Designing a minibinder for 7458_t:CDS:1 from Ambispora

How can a small protein cover a surface where oily side chains lie among positive charges? That is the problem on this mostly helical site of the Ambispora protein 7458_t:CDS:1. All structures and outcomes here are computed rather than measured, and the predictions may be mistaken.

Target sequence: MKTSNENKTNRKAWTNQEDDQLRQLFSMHKRKWRVIACAMKSGRTDKQVRDRWVHHLDRNINLSPLSPIEKKIIVEKCRTIGHKWAEIAKCLPVSGRTPLMIRNYWHSQNRQAFHRIRERMSVSILLN

Starting binder, 64 residues: SQKQFVKNLVQILRDELELAKKEGIGPAALYPASRVLKMMEPKLSPEVFAELKREVAKIGREAQ

This is the structural model for those sequences.
Amino acid sequence: MKTSNENKTNRKAWTNQEDDQLRQLFSMHKRKWRVIACAMKSGRTDKQVRDRWVHHLDRNINLSPLSPIEKKIIVEKCRTIGHKWAEIAKCLPVSGRTPLMIRNYWHSQNRQAFHRIRERMSVSILLN
Amino acid sequence: SQKQFVKNLVQILRDELELAKKEGIGPAALYPASRVLKMMEPKLSPEVFAELKREVAKIGREAQ
């Protein structure tokens, strides 16, 4: 089904046609996202085009779960060099990890830990 | 008392660090500490809040 969508904020769902178009344009223009976004004529911004490629279409992206070793490296590097996600990705033994995957893992762990802490604090307040 | 509450909270934070160590993900539990401090600042007297800040910093040094 033709799925070109004039409203670029509408659900942000990417169609197969858009993905194929992006793959073709990437072969021609590489990481020139503004050029690609203009050529697509789909209403996608250069940021939206870049995000789609980097997180979903790049054939080198490894979507498997982070291994325990990768998780340890992420934590250690965050402690030593800070939140330099792209630099941390380069330290991982498995290729294809994006900075966004690493950042999302980090923040997810923070939210989970914070939620557990908050729940236990609520119990502690009641017992005090 | 607020002092006893802080002692309990510090223990909760240490328990989270131990959980992270058991799961092999290091001291991830320490990274919500700024959120905990922000949440507690308006709820504690300045003196007790300063004590909490010191304890959180101590946990961070021990986690390294």

The binder's first helix lies against target I117, M121 and I125, with D15 and E16 forming salt bridges to target R120 and R116. Its second helix touches target V75, A113, F114, I117 and M121. Each candidate is made from, and compared with, the working design, the best so far. Substitutions always refer to the binder.

1. Does R35D+Q64D retain, exceed or fall short of the starting design's binding? It is predicted to fall short. R35 in helix 2 rests on target F114, and terminal Q64 grazes target R79. Short, charged aspartate may cover an aromatic ring poorly, but the candidate has no reliable pose, and neither substitution can be singled out.

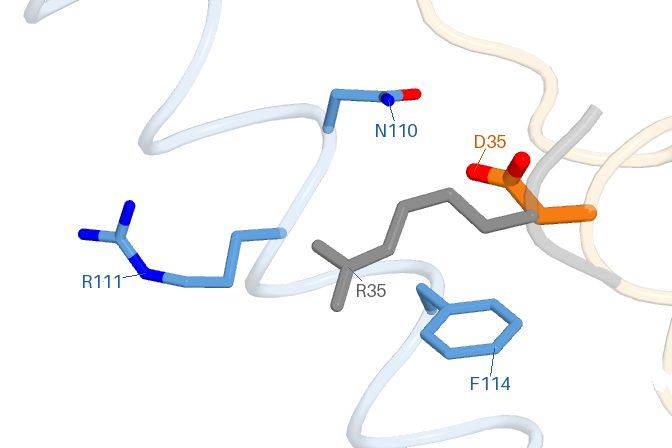
R35D near target N110, R111 and F114, with the old side chain gray, the new one orange and target residues blue. Throughout, dashed lines are the polar contacts of just the one model drawn; the text follows the consensus of the predictions, so the two can differ.

2. Would L13T be a gain or a loss for binding? A predicted loss. L13 in helix 1 meets target I117, and with threonine the binder cannot be placed confidently. A shorter, more polar side chain probably serves this oily contact less well.

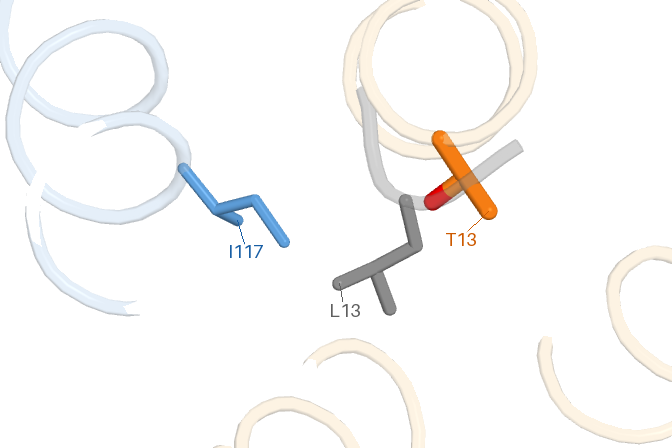
L13T beside target I117.

3. Does M40I weaken the interaction? No, the modelled interaction is essentially unaffected. Isoleucine touches target M121 from helix 2 as methionine does, suggesting that either hydrophobic shape will serve. Binder D15 loses its packing against target R120, and the working design keeps M40.

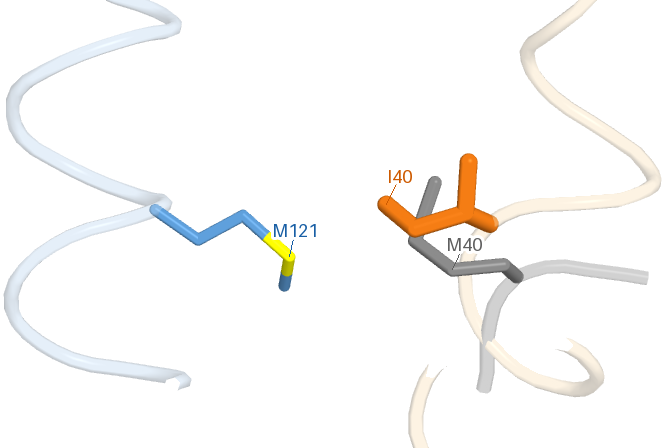
M40I beside target M121.

4. Does E16Y+Q64Y match, surpass or trail the working design? It trails in predicted binding. E16 in helix 1 touches target I117 and forms a salt bridge with R116, which neutral tyrosine cannot replace. That is a plausible cause, but the pose is uncertain and the terminal Q64 changes too.

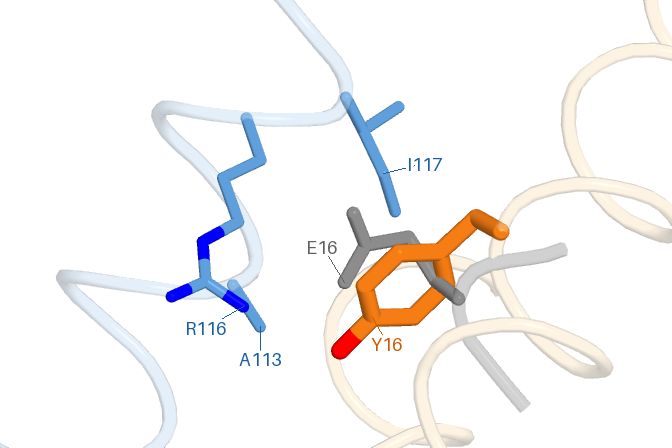
E16Y near target A113, R116 and I117.

5. Is I12F+V36Y a gain or a loss? A large predicted loss. I12 in helix 1 fits among target I117, R120 and M121, while V36 in helix 2 meets F114 and I117. Two aromatic rings may overcrowd this shared patch, though no dependable pose emerges to confirm it.

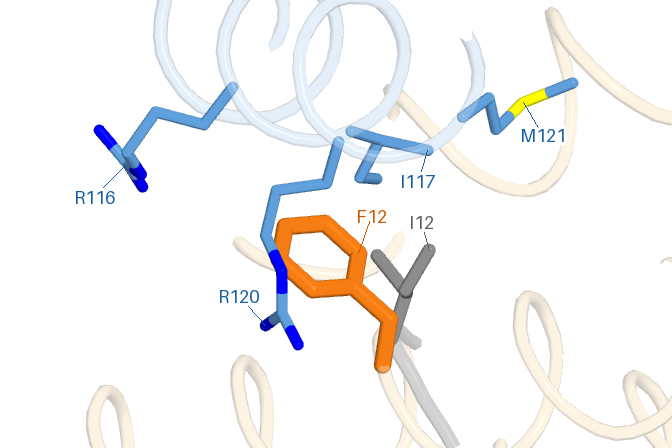
I12F, laid onto the earlier design's pose, with target R116, I117, R120 and M121.

6. Does P27D+Y31Q weaken the interaction? No, predicted binding stays about the same. In helix 2, position 27 trades contact with target V75 for a salt bridge to R79. Position 31, which only brushes target N110 as tyrosine, hydrogen bonds to it as glutamine. The new polar pairings may merely repay the cost of shedding water and leaving V75. The pair is not kept.

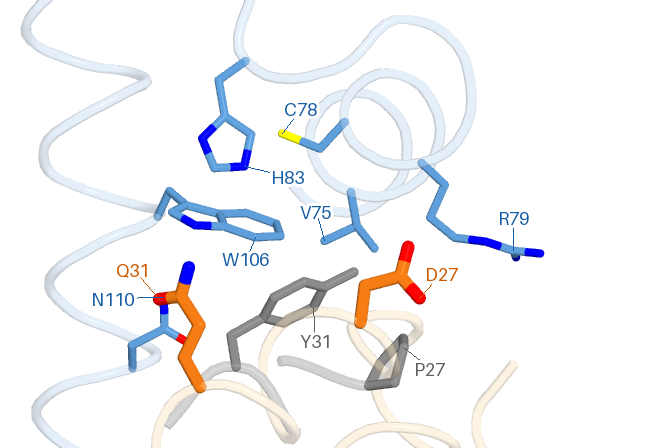
P27D+Y31Q near target V75, R79, W106 and N110.

7. Does A28I retain, exceed or fall short of the working design's binding? It exceeds it by a wide predicted margin. Alanine at this helix 2 position makes no steady target contact, whereas isoleucine reaches target V75, W106 and Q109. It apparently fills a vacant, largely hydrophobic space, outweighing the packing lost between binder D15 and target R120 and between binder P32 and target F114. A28I enters the working design.

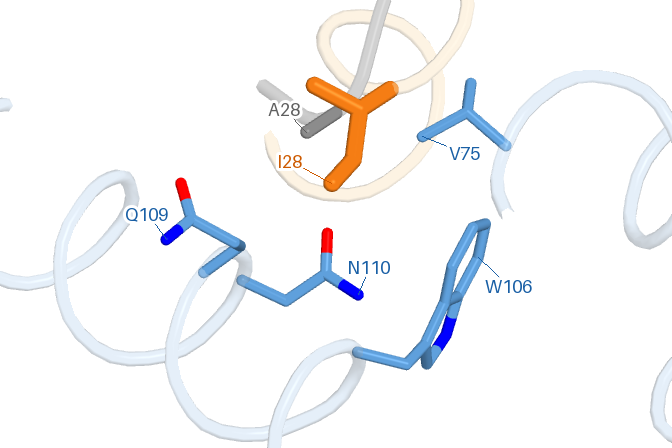
A28I among target V75, W106, Q109 and N110.

8. Would K53R be a gain or a loss? Neither one, by the prediction. Position 53 in helix 3 has no lasting contact with the target as either residue, and the swap preserves its positive charge. Lysine stays.

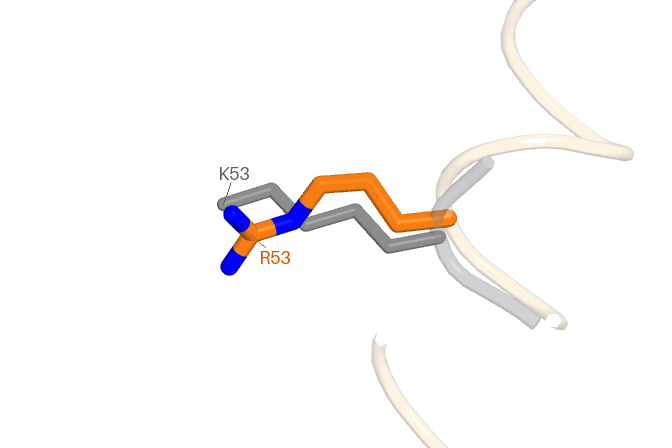
K53R, with no target residue close enough to draw.

9. Does P27G+Y31P weaken the interaction? Yes, the modelled interaction weakens. Glycine gives up the contact with target V75. Y31 rests against target W106 and N110 in the working design, and proline still touches both. Binder P32 meanwhile exchanges target I117 for F114. The missing side chain at 27 may matter, but this pair cannot separate the effects.

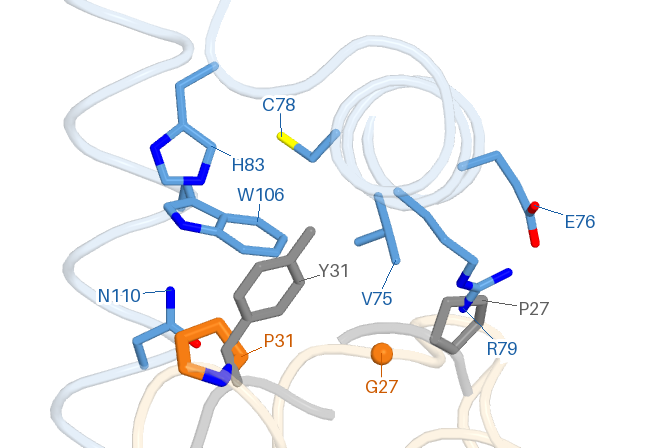
P27G+Y31P near target V75, R79, W106 and N110.

10. Does Y31P alone match, surpass or trail the working design? It is predicted to trail. Proline again meets target W106 and N110, but binder I25 and I28 lose target V75, and P32 loses I117. In this sequence, the extra proline seems to alter how the start of helix 2 sits.

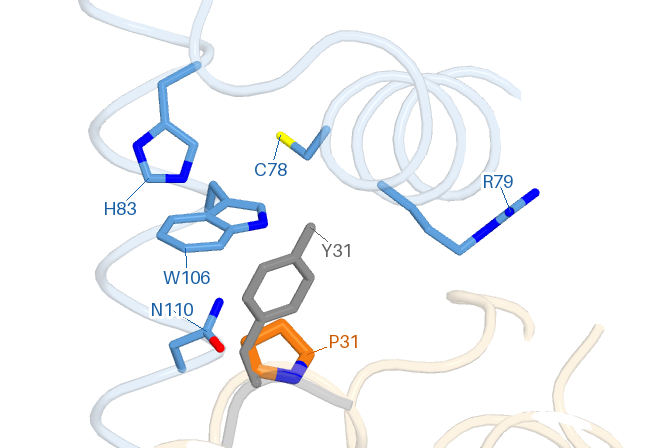
Y31P near target R79, W106 and N110.

11. Is P27W+P32F a gain or a loss? A large computed loss. Tryptophan at 27 touches target R79 instead of V75, while phenylalanine at 32 keeps the proline's partners, target A113 and I117. The contacts explain little, though bulky rings may fit badly where compact prolines let helix 2 approach closely.

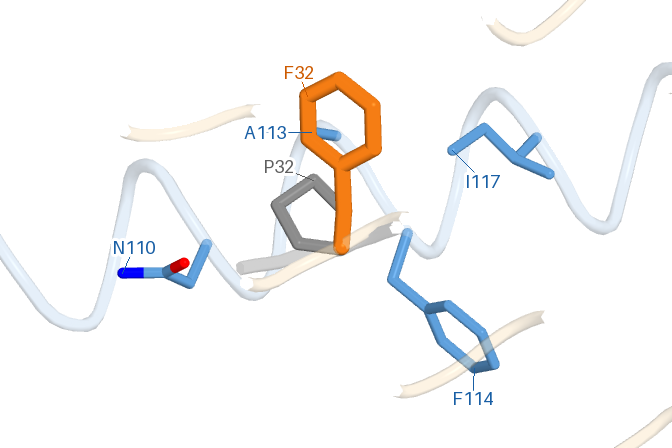
P32F near target N110, A113, F114 and I117.

12. Does G24A weaken the interaction? Yes, it is predicted to. G24, in the loop before helix 2, skims target K72, and alanine makes no steady contact. So small a contact change hardly explains the result; the turn may need backbone angles that glycine adopts more easily.

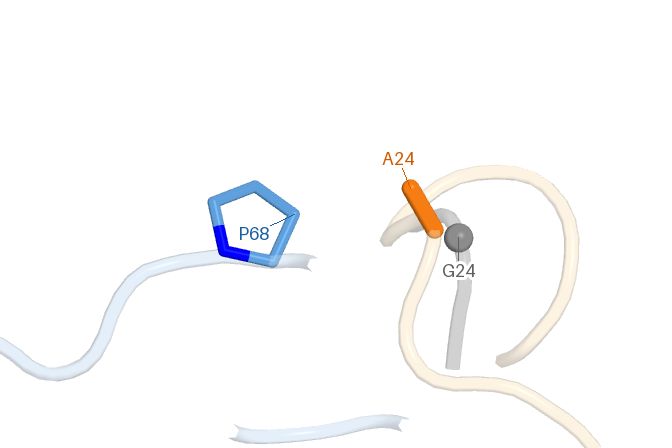
G24A near target P68, with the old binder laid onto the new pose.

13. Does L13M retain, exceed or fall short of the working design's binding? It falls short in the prediction. Methionine still touches target I117. Elsewhere, binder Y31 gains a backbone hydrogen bond to target N110 and P32 gains N110 and F114, while I25 loses target K71. Taken with the threonine result, this suggests that leucine's shape matters as well as its oiliness.

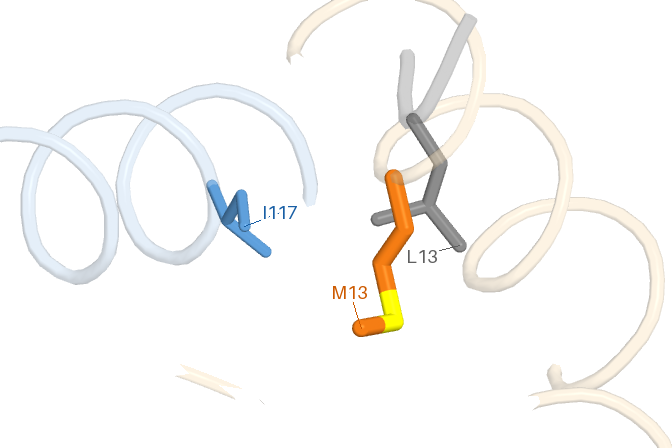
L13M beside target I117.

14. Would F5E+A29L be a gain or a loss? A predicted gain. Glutamate in helix 1 keeps the phenylalanine's contact with target I125, and position 29 in helix 2 has no steady target contact before or after. Binder P32 gains target F114, M40 gains I125 and K43 gains N128. Binder N8 loses its hydrogen bond to target S124, E16 loses A113 and P32 loses I117. The benefit may come from this resettling, and neither substitution can claim it alone. Both join the working design.

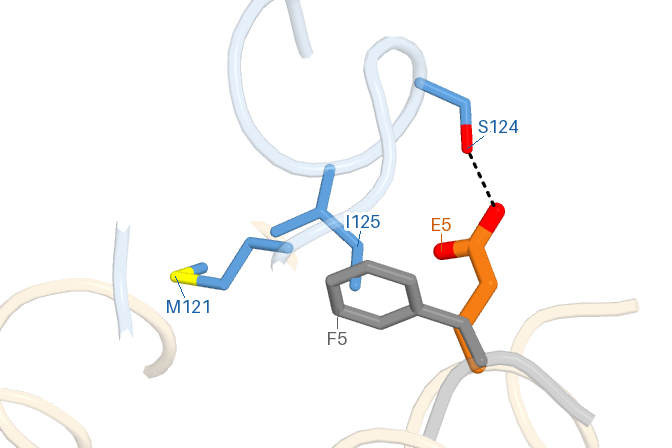
F5E near target M121, S124 and I125.

15. Does P32N weaken the interaction? Yes, the predicted weakening is large. Asparagine keeps target A113 and F114 and adds a hydrogen bond to N110, but the pose shifts. Binder I12 and L13 both lose target I117, and E5 moves from I125 to N128. New contacts, including a salt bridge from binder E16 to target R120, do not compensate. Proline's compact, rigid ring probably helps set the binder's position.

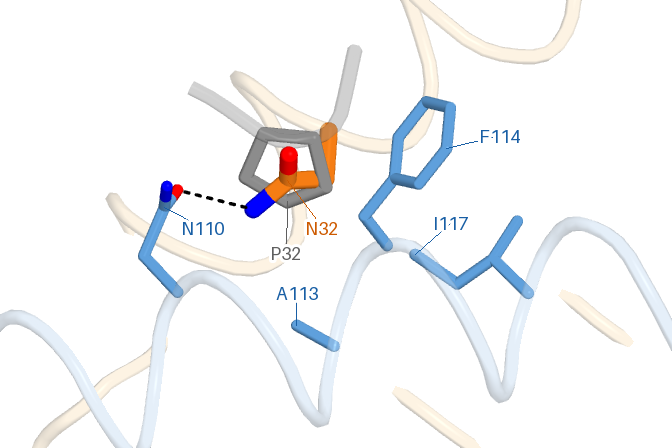
P32N near target N110, A113, F114 and I117.

16. Does Y31P+A33L match, surpass or trail the working design? It surpasses it in predicted binding. Y31 now touches only target N110, and proline adds W106, while position 33 in helix 2 makes no steady target contact either way. Binder P32 loses target A113, and Q64 loses a hydrogen bond to R79. Since Y31P alone is unfavorable in the earlier sequence, its effect seems to depend on context, perhaps on the leucines at 29 and 33. A33L is never tested alone. Both substitutions are carried forward.

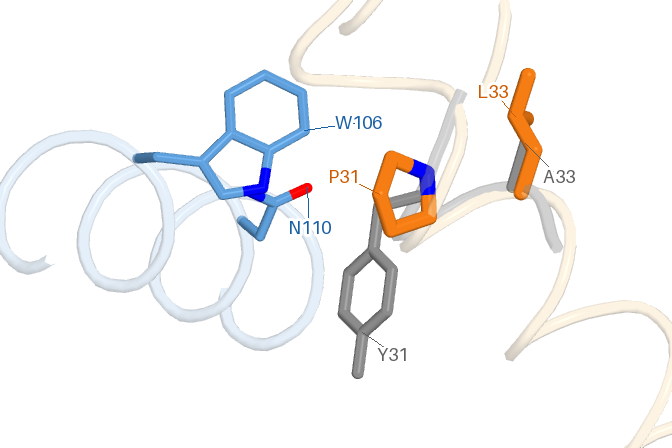
Y31P+A33L, with target W106 and N110.

17. Is L13K a gain or a loss? A large predicted loss, with no trustworthy pose. Lysine would bring a positive charge to leucine's place against target I117, on an already arginine-rich helix. Like threonine and methionine, it presumably cannot reproduce leucine's branched, nonpolar fit.

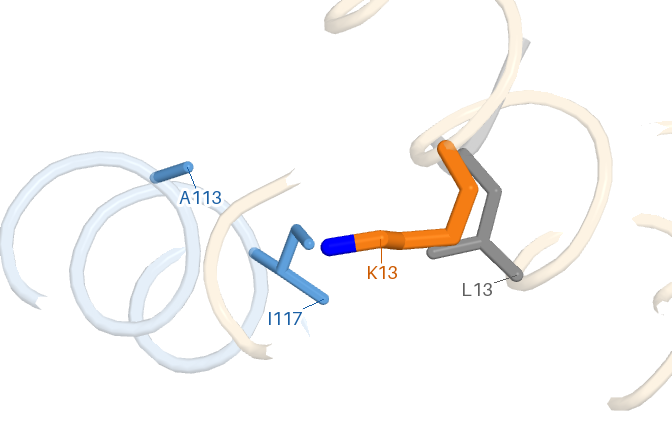
L13K, laid onto the earlier design's pose, with target A113 and I117.

The best design overall is candidate 16, carrying F5E+A28I+A29L+Y31P+A33L. Its interface is modelled with confidence, and it is predicted to bind far better than the start.

Final sequence: SQKQEVKNLVQILRDELELAKKEGIGPILLPPLSRVLKMMEPKLSPEVFAELKREVAKIGREAQ

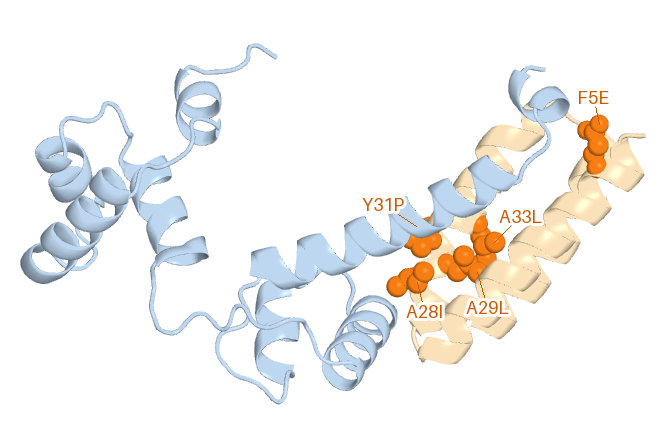
The final complex, with the target pale blue, the binder pale orange and side chains that differ from the start as orange spheres.

What does this target want? The predictions favor aliphatic side chains on its oily patches. Isoleucine at binder 28, against target V75, W106 and Q109, is the clearest single gain. I12 and L13 cover target I117, with leucine preferred over every alternative tried at 13. R35, V36 and M39 cover target F114, and L9, I12 and M39 meet M121. Acidic D15 and E16 complement target R120 and R116.

The predictions also favor glycine at binder 24 and a compact proline at 32. Proline at 31 suits target W106 and N110 in the final sequence, but not in every background. Positions 40 and 53 tolerate the conservative swaps tried.

They argue against polar or charged residues at binder 13 and, less firmly because these come in pairs, against aromatic rings at 12, 16, 27, 32 and 36, or aspartate at 35. An added hydrogen bond or salt bridge is not worth pursuing here at the cost of hydrophobic packing.